Substitutions in a minibinder against palmitoyl-protein hydrolase

The target was palmitoyl-protein hydrolase, with this sequence: MTIQTSKSLLPHLEIETGDDITASVIWLHGLGASGHDFEPLVPELKLPADIGVRFIFPHAPDMPVTINNGYVMPAWYDILDASIDRKVDANQLRASASAVKQLIGREIERGIASDRIVIAGFSQGGAVGYEAALTYDKPLAGLMAMSTYFATVDSIQPSDANKALPIHIYHGSHDPIVPESLGQKAFHSVQKMGHTAEFSRYPMEHTLCWEQVQDIARQLSQWLPSPSSGN

The starting design was an 82-residue minibinder: SEEGLTPEERVELMIARKLAMRMLRMGLDPEDEDIELEREFEFEINGRTRRVHATLRGGEVDVDLSDFTDDELRKMAIQLIR

The two are predicted to dock like this:
């Protein structure tokens, strides 16, 4: 008998900053990377000490990736075709989103208010981030979508709780892996769906730049205001 | 193994691994442990172009990061995200 769903949370790295932890950020890496990829970013955010944040960096499981000749690597879902419309394995994407939702639920069980939980994702992890955040059944703080696309836009069934989720999209203007046009398409889609959305572009390829790191820190401070400042 | 490393040591290890991957992706054939490659990488750190020399020898990368502060190394690692 196997009853392992709650015990089989994605393996992950946790880093805490600040004094009392009252918020969480779940940060999804890109294809072929690991949860360590964004670990160096945390100290660079320079968040105020009175905003205590637990950063959670899950590791994607190993699986074969079709567009990479079937090589096995960390991935959230298989990519079947890198054409402009991006053909992906939507069942795997939704399974990964379900695993991310289990992590969200665990943060709530640990005492973090759902509306102080941010989902962040880069590239493939961003596509999972859209599905997880928009379909979660409790209000979240926001979604940071970085160098990515909205793979499930045509099939997604957003929850009532997150139909107005704030979304910030970040993209390189010279990204040869995920063209900026896909980020722009995602931006227009979420605006049409009723989200408050912001789009930031940078003169870079498929990566993060320093200006973006500063913008991320600013956005986190806006979505996660100090709880003690109202005392 | 990253267990037991300081955060700073993990950043340096991450940089070394990502540079090694970039050197191998240049169509090189690591058929033999005697393979030795050298490459200079450029990074924009604090408004300046910084250069890092790396050597890949038998699957092991050697890079001197001693002239960089911890903040600079984190910025370098961030630029290696793909």
């Amino acid at each position: 008998m196997t009853i392992q769903t709650s015990k089989s949370l994605l393996p992950h790295l946790e880093i805490e900053t600040g004094d009392d932890i009252t918020a969480s950020v779940i940060w999804l890496h890109g294809l072929g990377a690991s949860g360590h990829d964004f670990e160096p970013l945390v100290p660079e955010l320079k968040l105020p000490a009175d905003i205590g944040v637990r950063f959670i960096f899950p590791h994607a499981p190993d699986m074969p990736v079709t567009i990479n000749n079937g090589y096995v690597m960390p991935a959230w879902y298989d990519i079947l075709d890198a054409s402009i419309d991006r053909k992906v394995d939507a069942n795997q994407l939704r399974a990964s989103a379900s695993a991310v939702k289990q992590l969200i639920g665990r943060e709530i069980e640990r005492g973090i208010a759902s509306d102080r939980i941010v989902i962040a994702g880069f590239s493939q992890g961003g596509a999972v981030g859209y599905e997880a955040a928009l379909t979660y059944d409790k209000p979240l703080a926001g979604l940071m979508a970085m160098s990515t696309y909205f793979a499930t836009v045509d099939s997604i069934q957003p929850s009532d709780a997150n139909k107005a989720l704030p979304i910030h999209i970040y993209h390189g203007s010279h990204d040869p892996i995920v063209p900026e046009s896909l980020g722009q398409k995602a931006f227009h889609s979420v605006q049409k769906m009723g989200h408050t959305a912001e789009f930031s572009r940078y003169p870079m390829e498929h990566t993060l730049c320093w200006e973006q790191v500063q913008d991320i820190a600013r956005q986190l401070s806006q979505w996660l205001p100090s709880p003690s400042s109202g005392n | 193994s990253e267990e037991g490393l300081t955060p700073e040591e993990r950043v340096e290890l991450m940089i070394a691994r990502k540079l090694a991957m970039r050197m191998l992706r240049m169509g090189l054939d690591p058929e033999d442990e005697d393979i030795e490659l050298e490459r200079e990488f450029e990074f924009e750190i604090n408004g300046r172009t910084r250069r890092v020399h790396a050597t890949l020898r038998g699957g092991e990368v050697d890079v001197d990061l001693s002239d960089f502060t911890d903040d600079e190394l984190r910025k370098m690692a961030i630029q290696l995200i793909r």

The structures and binding effects described here, however plausible, were computed and not measured.

The first design carried I81→M and was predicted to bind far worse than its parent, the starting design. I81, in the binder's C-terminal loop, had rested against the target's F38 and F122 while making a backbone hydrogen bond to T207. Methionine kept that bond and the F38 contact, but met P40 in place of F122. An unbranched, flexible chain may have suited this aromatic patch poorly. Isoleucine stayed.

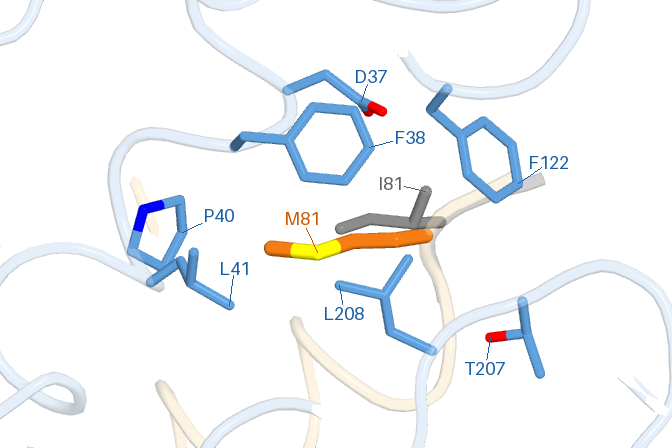
I81→M near target F38, P40, F122 and T207, with the old side chain in gray, the new one in orange and the target's residues in blue. Throughout, dashed lines are the polar contacts of just the one model drawn; a bond that most other predictions lack is treated as absent in the text.

With E31→F, in a binder loop, the design was predicted to bind better. The glutamate had made no lasting contact, and the phenylalanine only grazed target Y71, but the whole binder shifted. Its E2 gained a hydrogen bond to target S34 and its R10 settled against P40, while its V11 and M14 left P40 and its K18 lost a salt bridge to D37. The gain may have owed as much to the new pose as to the meeting of aromatic rings. This design became the parent.

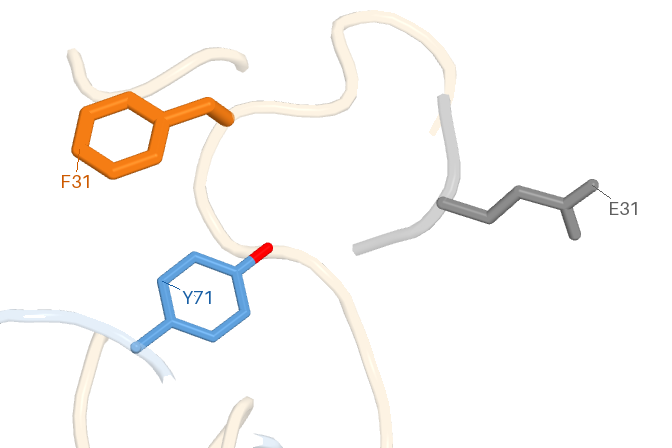
E31→F beside target Y71, with the old binder laid onto the new pose.

The combination of D71→E, K75→S, I78→Y and I81→T was strongly disfavored by the calculation, which could no longer place the binder reliably. In the parent, K75 on the second helix had lain against target W210, I78 against P40, L41 and E44, and I81 against D37, F38, F122 and L208. Binder D71 had sat near the like charge of target E44. Putting polar groups into so much nonpolar packing was a plausible cause, though no single substitution could be blamed. None was kept.

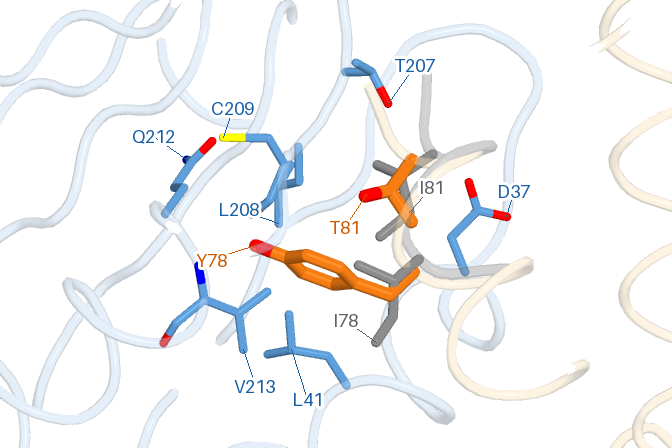
I81→T and I78→Y near target D37, L41, T207 and L208, with the variant laid onto the parent's pose.

G4→N, in the binder's N-terminal loop, was predicted to be harmless, with no real gain either. Neither residue had a stable contact with the target. Elsewhere, binder L24 came away from target N68 and binder D29 lost its hydrogen bond to target Y71, apparently at little cost. The parent was unchanged.

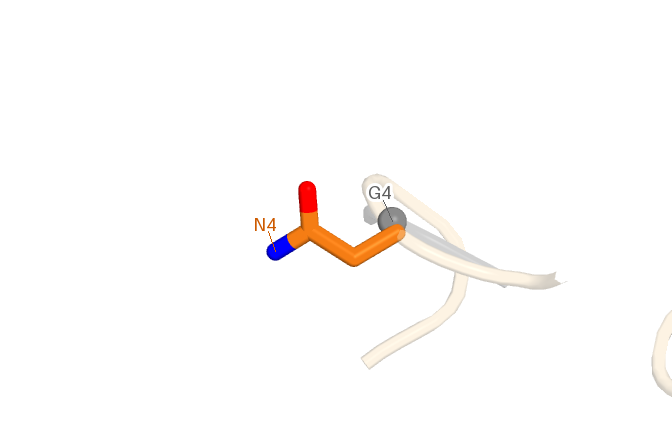
G4→N, with no target residue close enough to be drawn.

Shortening a side chain in the same loop, with E2→D, was expected to hurt. Like the glutamate, the aspartate hydrogen-bonded to target S34, leaned on H36 and lay near the negative charge of D37. The contacts therefore did not explain the result, although the longer chain may have reached S34 with less strain. E2 was retained.

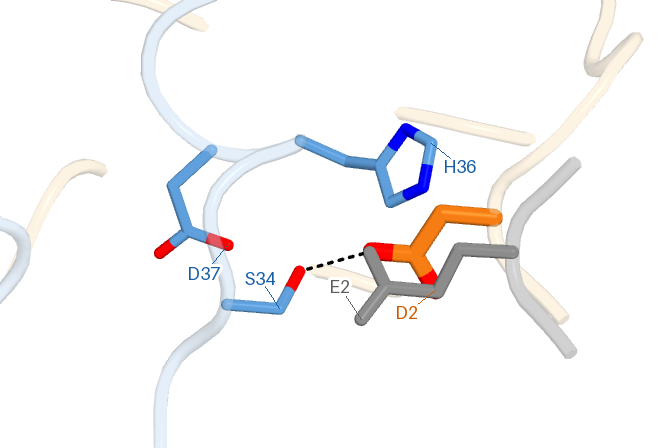
E2→D beside target S34, H36 and D37.

L80→A made the design much less likely to bind, by the model. Both residues, at the end of the second helix, only brushed target T207. The larger changes lay further back along that helix, where R74 lost its salt bridge to target E44 and both R74 and A77 left target P40. Leucine perhaps helped hold the helix in position, and it stayed.

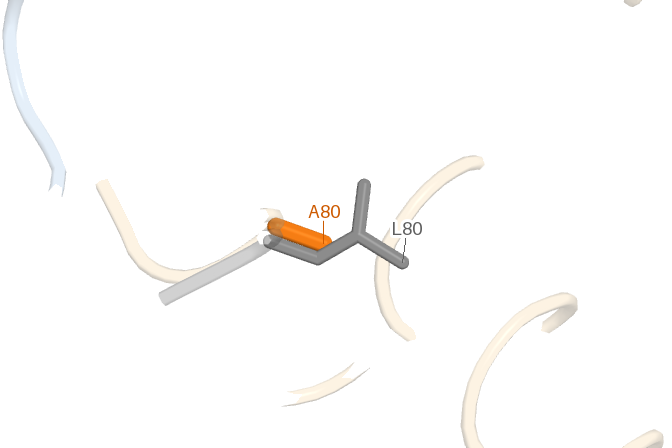
L80→A, shown without target residues because none is close enough.

The next design combined R10→I, K18→S, K75→R and L80→S, and was predicted to bind worse. On the first helix, isoleucine kept R10's contact with target P40 but could not replace its salt bridge to E39, and serine gave up K18's faint touch on H206. On the second, R75 stayed on target W210 and added a salt bridge to target E44, while S80 still skimmed T207. Binder E2 also lost its bond to S34. The new salt bridge did not rescue the set, and all four substitutions were dropped.

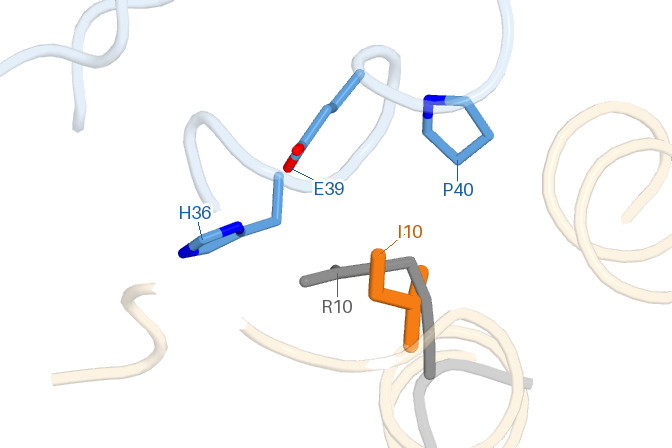
R10→I near target H36, E39 and P40.

The loop substitution D29→M was predicted to be very harmful. The aspartate had hydrogen-bonded to target Y71, whereas methionine found no steady partner. Binder V11 and M14 returned to target P40 and E2 let go of S34, partly reversing the changes seen with F31. Since the Y71 bond had vanished harmlessly with G4→N, the wider rearrangement seemed the likelier cause. Aspartate was kept.

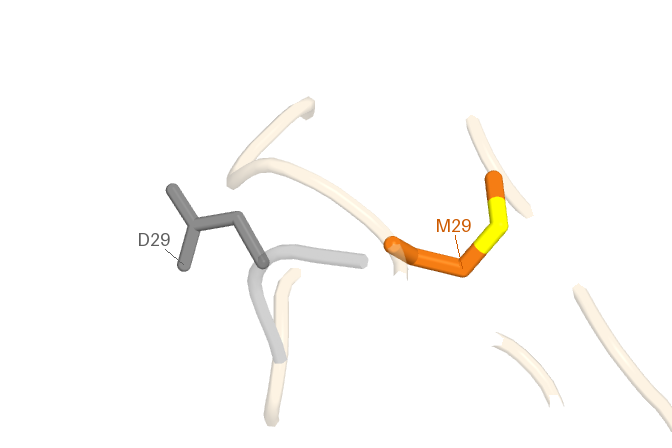
D29→M, with the old binder laid onto the new pose and no target residue near enough to show.

I78→L, on the second helix, was heavily disfavored by the calculation. Leucine lay against the same target residues as isoleucine, P40, L41 and E44, so the contacts offered no explanation. The two side chains differ only in where they branch, which suggested that this site read shape as well as hydrophobicity. The parent kept I78.

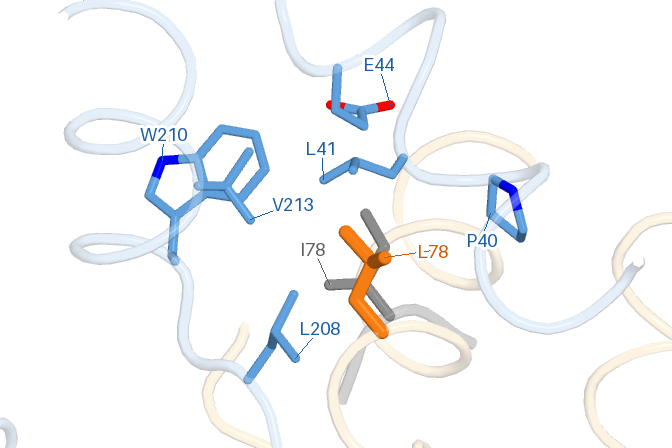
I78→L among target P40, L41, E44 and W210.

Together, E12→Q, R22→E, F43→V and V63→A were predicted to be helpful. Positions 12 and 22 lay on the first helix, 43 on the first strand and 63 in a loop, and none engaged the target before or after. Binder R10 even lost its salt bridge to target E39, and both R10 and R74 left P40. Any benefit was presumably indirect, through the binder's own packing or charge, and could not be assigned to one substitution. All four were carried into the new parent.

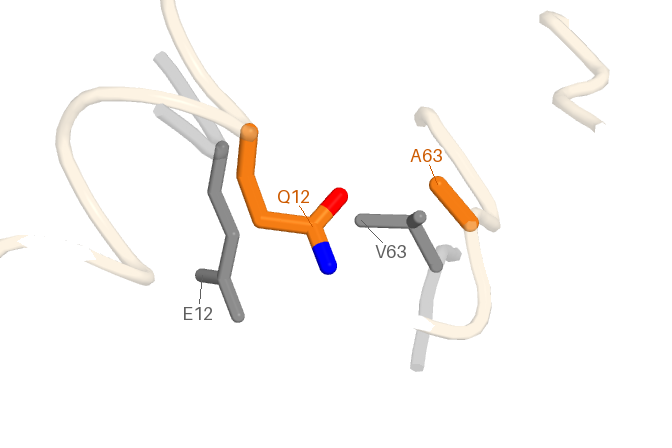
E12→Q and V63→A, with no target residue within drawing range.

The following design carried E22→R, F31→E, V43→F and A63→V, and was less likely to bind, by the model. These reversions left Q12 as the only difference from the start. Of the four positions only 31 met the target: phenylalanine had by now settled against Y71, and glutamate hardly reached it. Binder D29 lost its bond to Y71 too, while R10 regained E39 and P40. The result fitted a useful role for F31 without isolating it, and the parent stood.

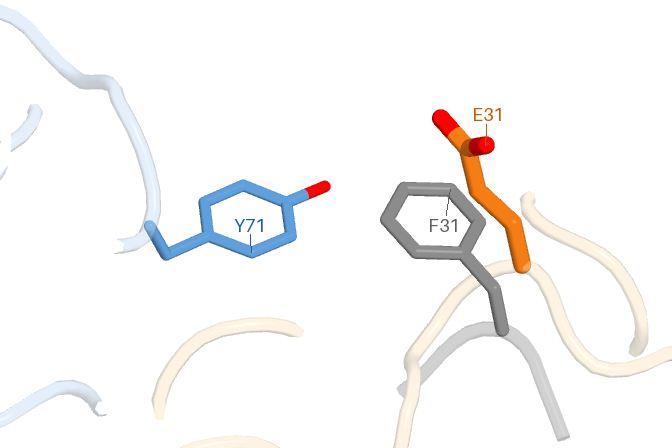
F31→E beside target Y71.

Reversing a charge on the first helix, with E8→K, was predicted to leave binding about the same. Neither side chain held on to the target. Binder A77 gained contact with target P40, while binder L24 and P30 drew away from target N68 and Y71. The position seemed indifferent to the sign of its charge, and the substitution was not adopted.

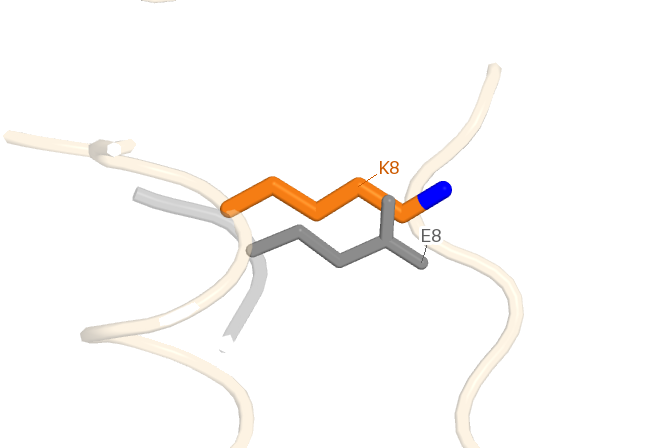
E8→K, too far from the target for any of its residues to be drawn.

R10→L, on the same helix, was expected to hurt badly. Arginine had rested on target H36, and leucine touched both H36 and P40. Elsewhere, however, binder E2 lost its bond to target S34, I81 left D37, and R82 lost a hydrogen bond to the backbone of target L31. The E2 bond had also gone in the design containing R10→I, so a branched hydrophobe here may have unsettled the neighboring contacts. Arginine remained.

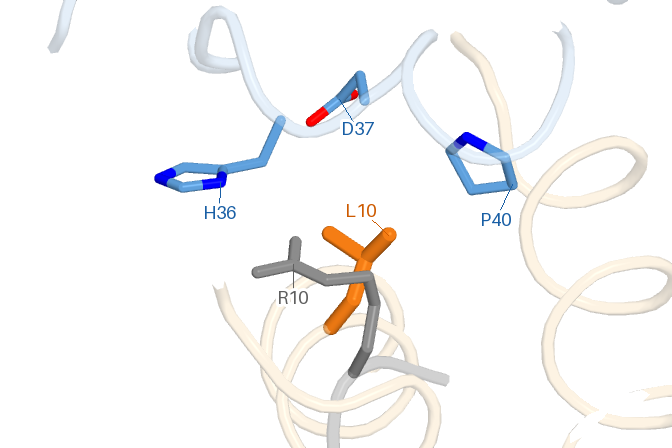
R10→L near target H36, D37 and P40.

A design with E3→Q, R17→Q, M21→V and E44→D was predicted to bind much worse. On the first helix, R17 had formed a salt bridge with target D37, which neutral glutamine scarcely touched. M21 had reached target L31 and M73, whereas the shorter valine only grazed N68. Binder position 3 lost its contact with target H36, and binder position 44 its light touch on W210. The lost charge pair and nonpolar packing were plausible causes, but this design could not separate them. It was set aside.

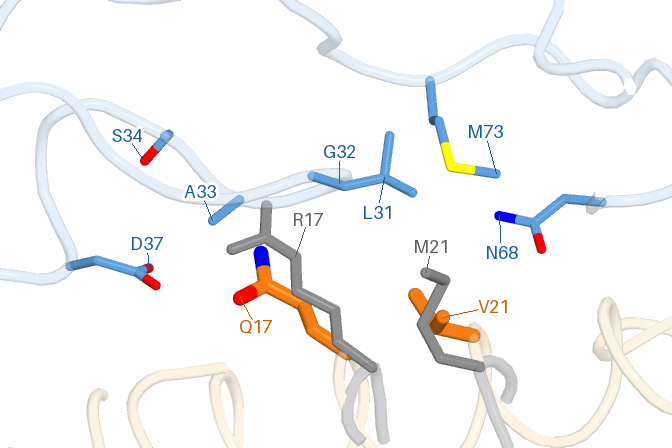
M21→V and R17→Q near target L31, D37, N68 and M73.

I81→F was disfavored by the calculation. Phenylalanine kept isoleucine's contacts with target D37, F38, F122 and L208, and pressed against T207 in place of the backbone hydrogen bond. Binder I78 lost touch with target E44, and binder R82 lost its bond to the L31 backbone. The ring was perhaps too bulky or rigid for the site, despite its aromatic neighbors. The parent kept isoleucine.

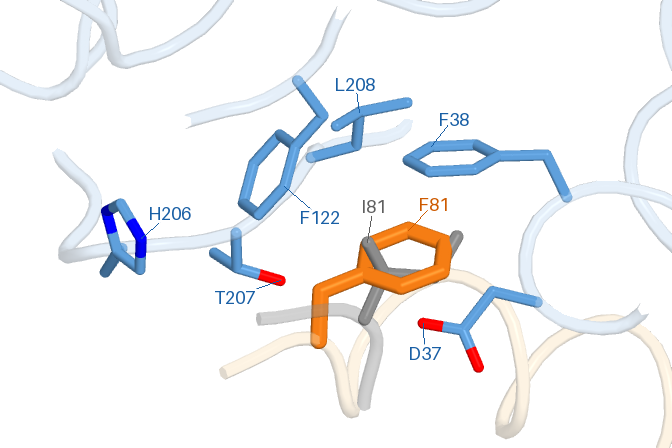
I81→F among target D37, F38, F122, T207 and L208.

On its own, E44→D in the binder's first strand was predicted to be neutral. Glutamate had only brushed target W210, and the aspartate variant made a backbone hydrogen bond to it without evident benefit. This suggested that the earlier loss with E3→Q, R17→Q and M21→V had come mainly from among those three. Binder E44 was left in place.

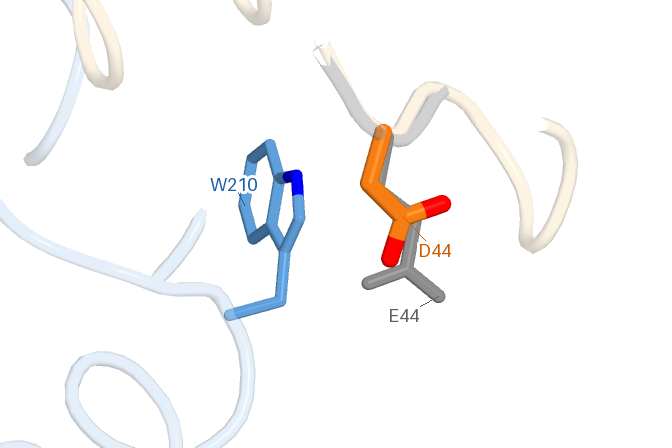
Binder E44→D beside target W210.

With I81→L, the design was about as likely to bind as the parent, by the model. Leucine touched the same target residues as phenylalanine had and likewise gave up the T207 hydrogen bond, while binder R82 found target A33 and a salt bridge to D37. As methionine had kept the T207 bond and fared badly, that bond did not appear decisive. A compact, branched aliphatic shape better accounted for the series. Isoleucine was carried forward.

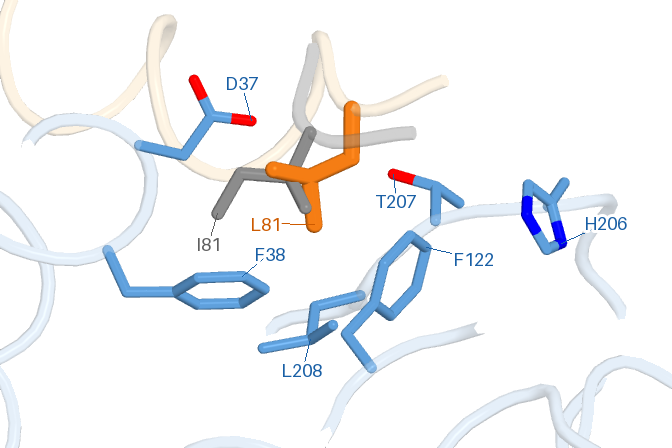
I81→L among target D37, F38, F122, T207 and L208.

K18→V, on the first helix, was predicted to bind better. Neither the parent's lysine nor the valine kept a contact with the target, so the effect was probably indirect. Binder R17 gained packing against target A33, and R82 exchanged its bonds to the backbone of target L31 and G32 for a hydrogen bond to T207 and contact with H206. Why valine brought this about was unclear. The substitution was kept.

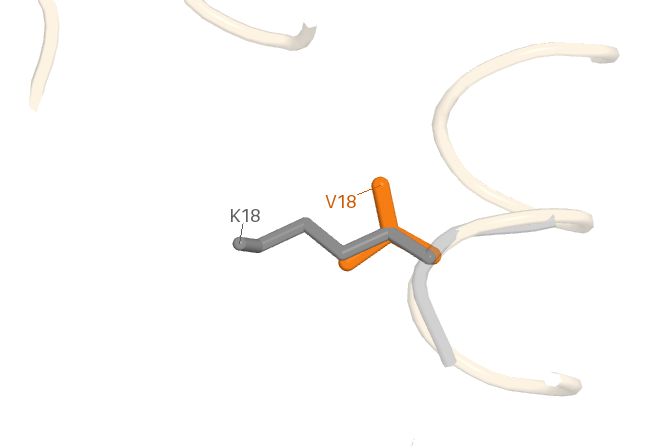
K18→V, with no target residue close enough to appear.

That design was the best overall, with a confidently modelled interface, and was predicted to bind far better than the start. It carried E12→Q, K18→V, R22→E, E31→F, F43→V and V63→A, giving this sequence: SEEGLTPEERVQLMIARVLAMEMLRMGLDPFDEDIELEREFEVEINGRTRRVHATLRGGEVDADLSDFTDDELRKMAIQLIR

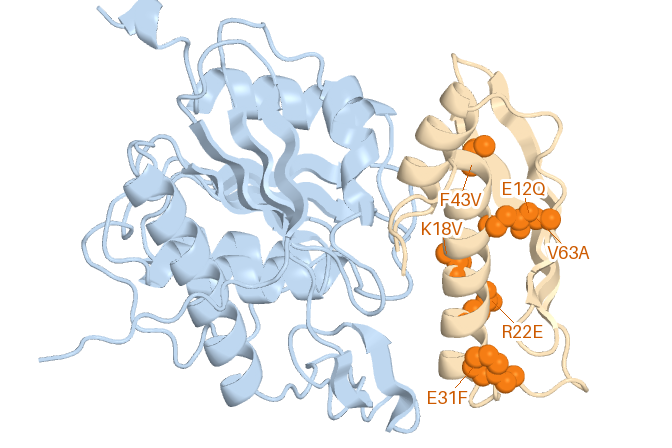
The final complex, with the target in pale blue, the binder in pale orange and the side chains that differ from the start as orange spheres.

Against this target, the predictions favored closely fitted aliphatic side chains around the end of the second helix. Position 78 needed isoleucine against target P40, L41 and W210, and even leucine was disfavored. Position 81 took isoleucine or leucine against target F38, F122 and L208, but methionine and phenylalanine were best avoided. Nearby, binder K75 paired with target E44 and lay on W210, while Q79 and R82 hydrogen-bonded to T207.

Elsewhere, the calculation preferred glutamate to aspartate at binder position 2, by target S34 and H36, arginine to leucine at 10, also by H36, and phenylalanine to glutamate at 31, on target Y71. The favored designs also kept a positive R17 opposite target D37 and a long, nonpolar M21 on target L31 and M73, although neither was tested alone. Binder L24 on target N68 and Y71, and R25 on I177, extended that surface.

The predictions argued against shrinking L80 or replacing D29 with methionine, modest as their own contacts were, and an added contact was no guarantee of better modelled binding. Of the six retained substitutions, only E31→F touched the target. The calculation favored preserving the side chains that already fitted and varying the positions around them.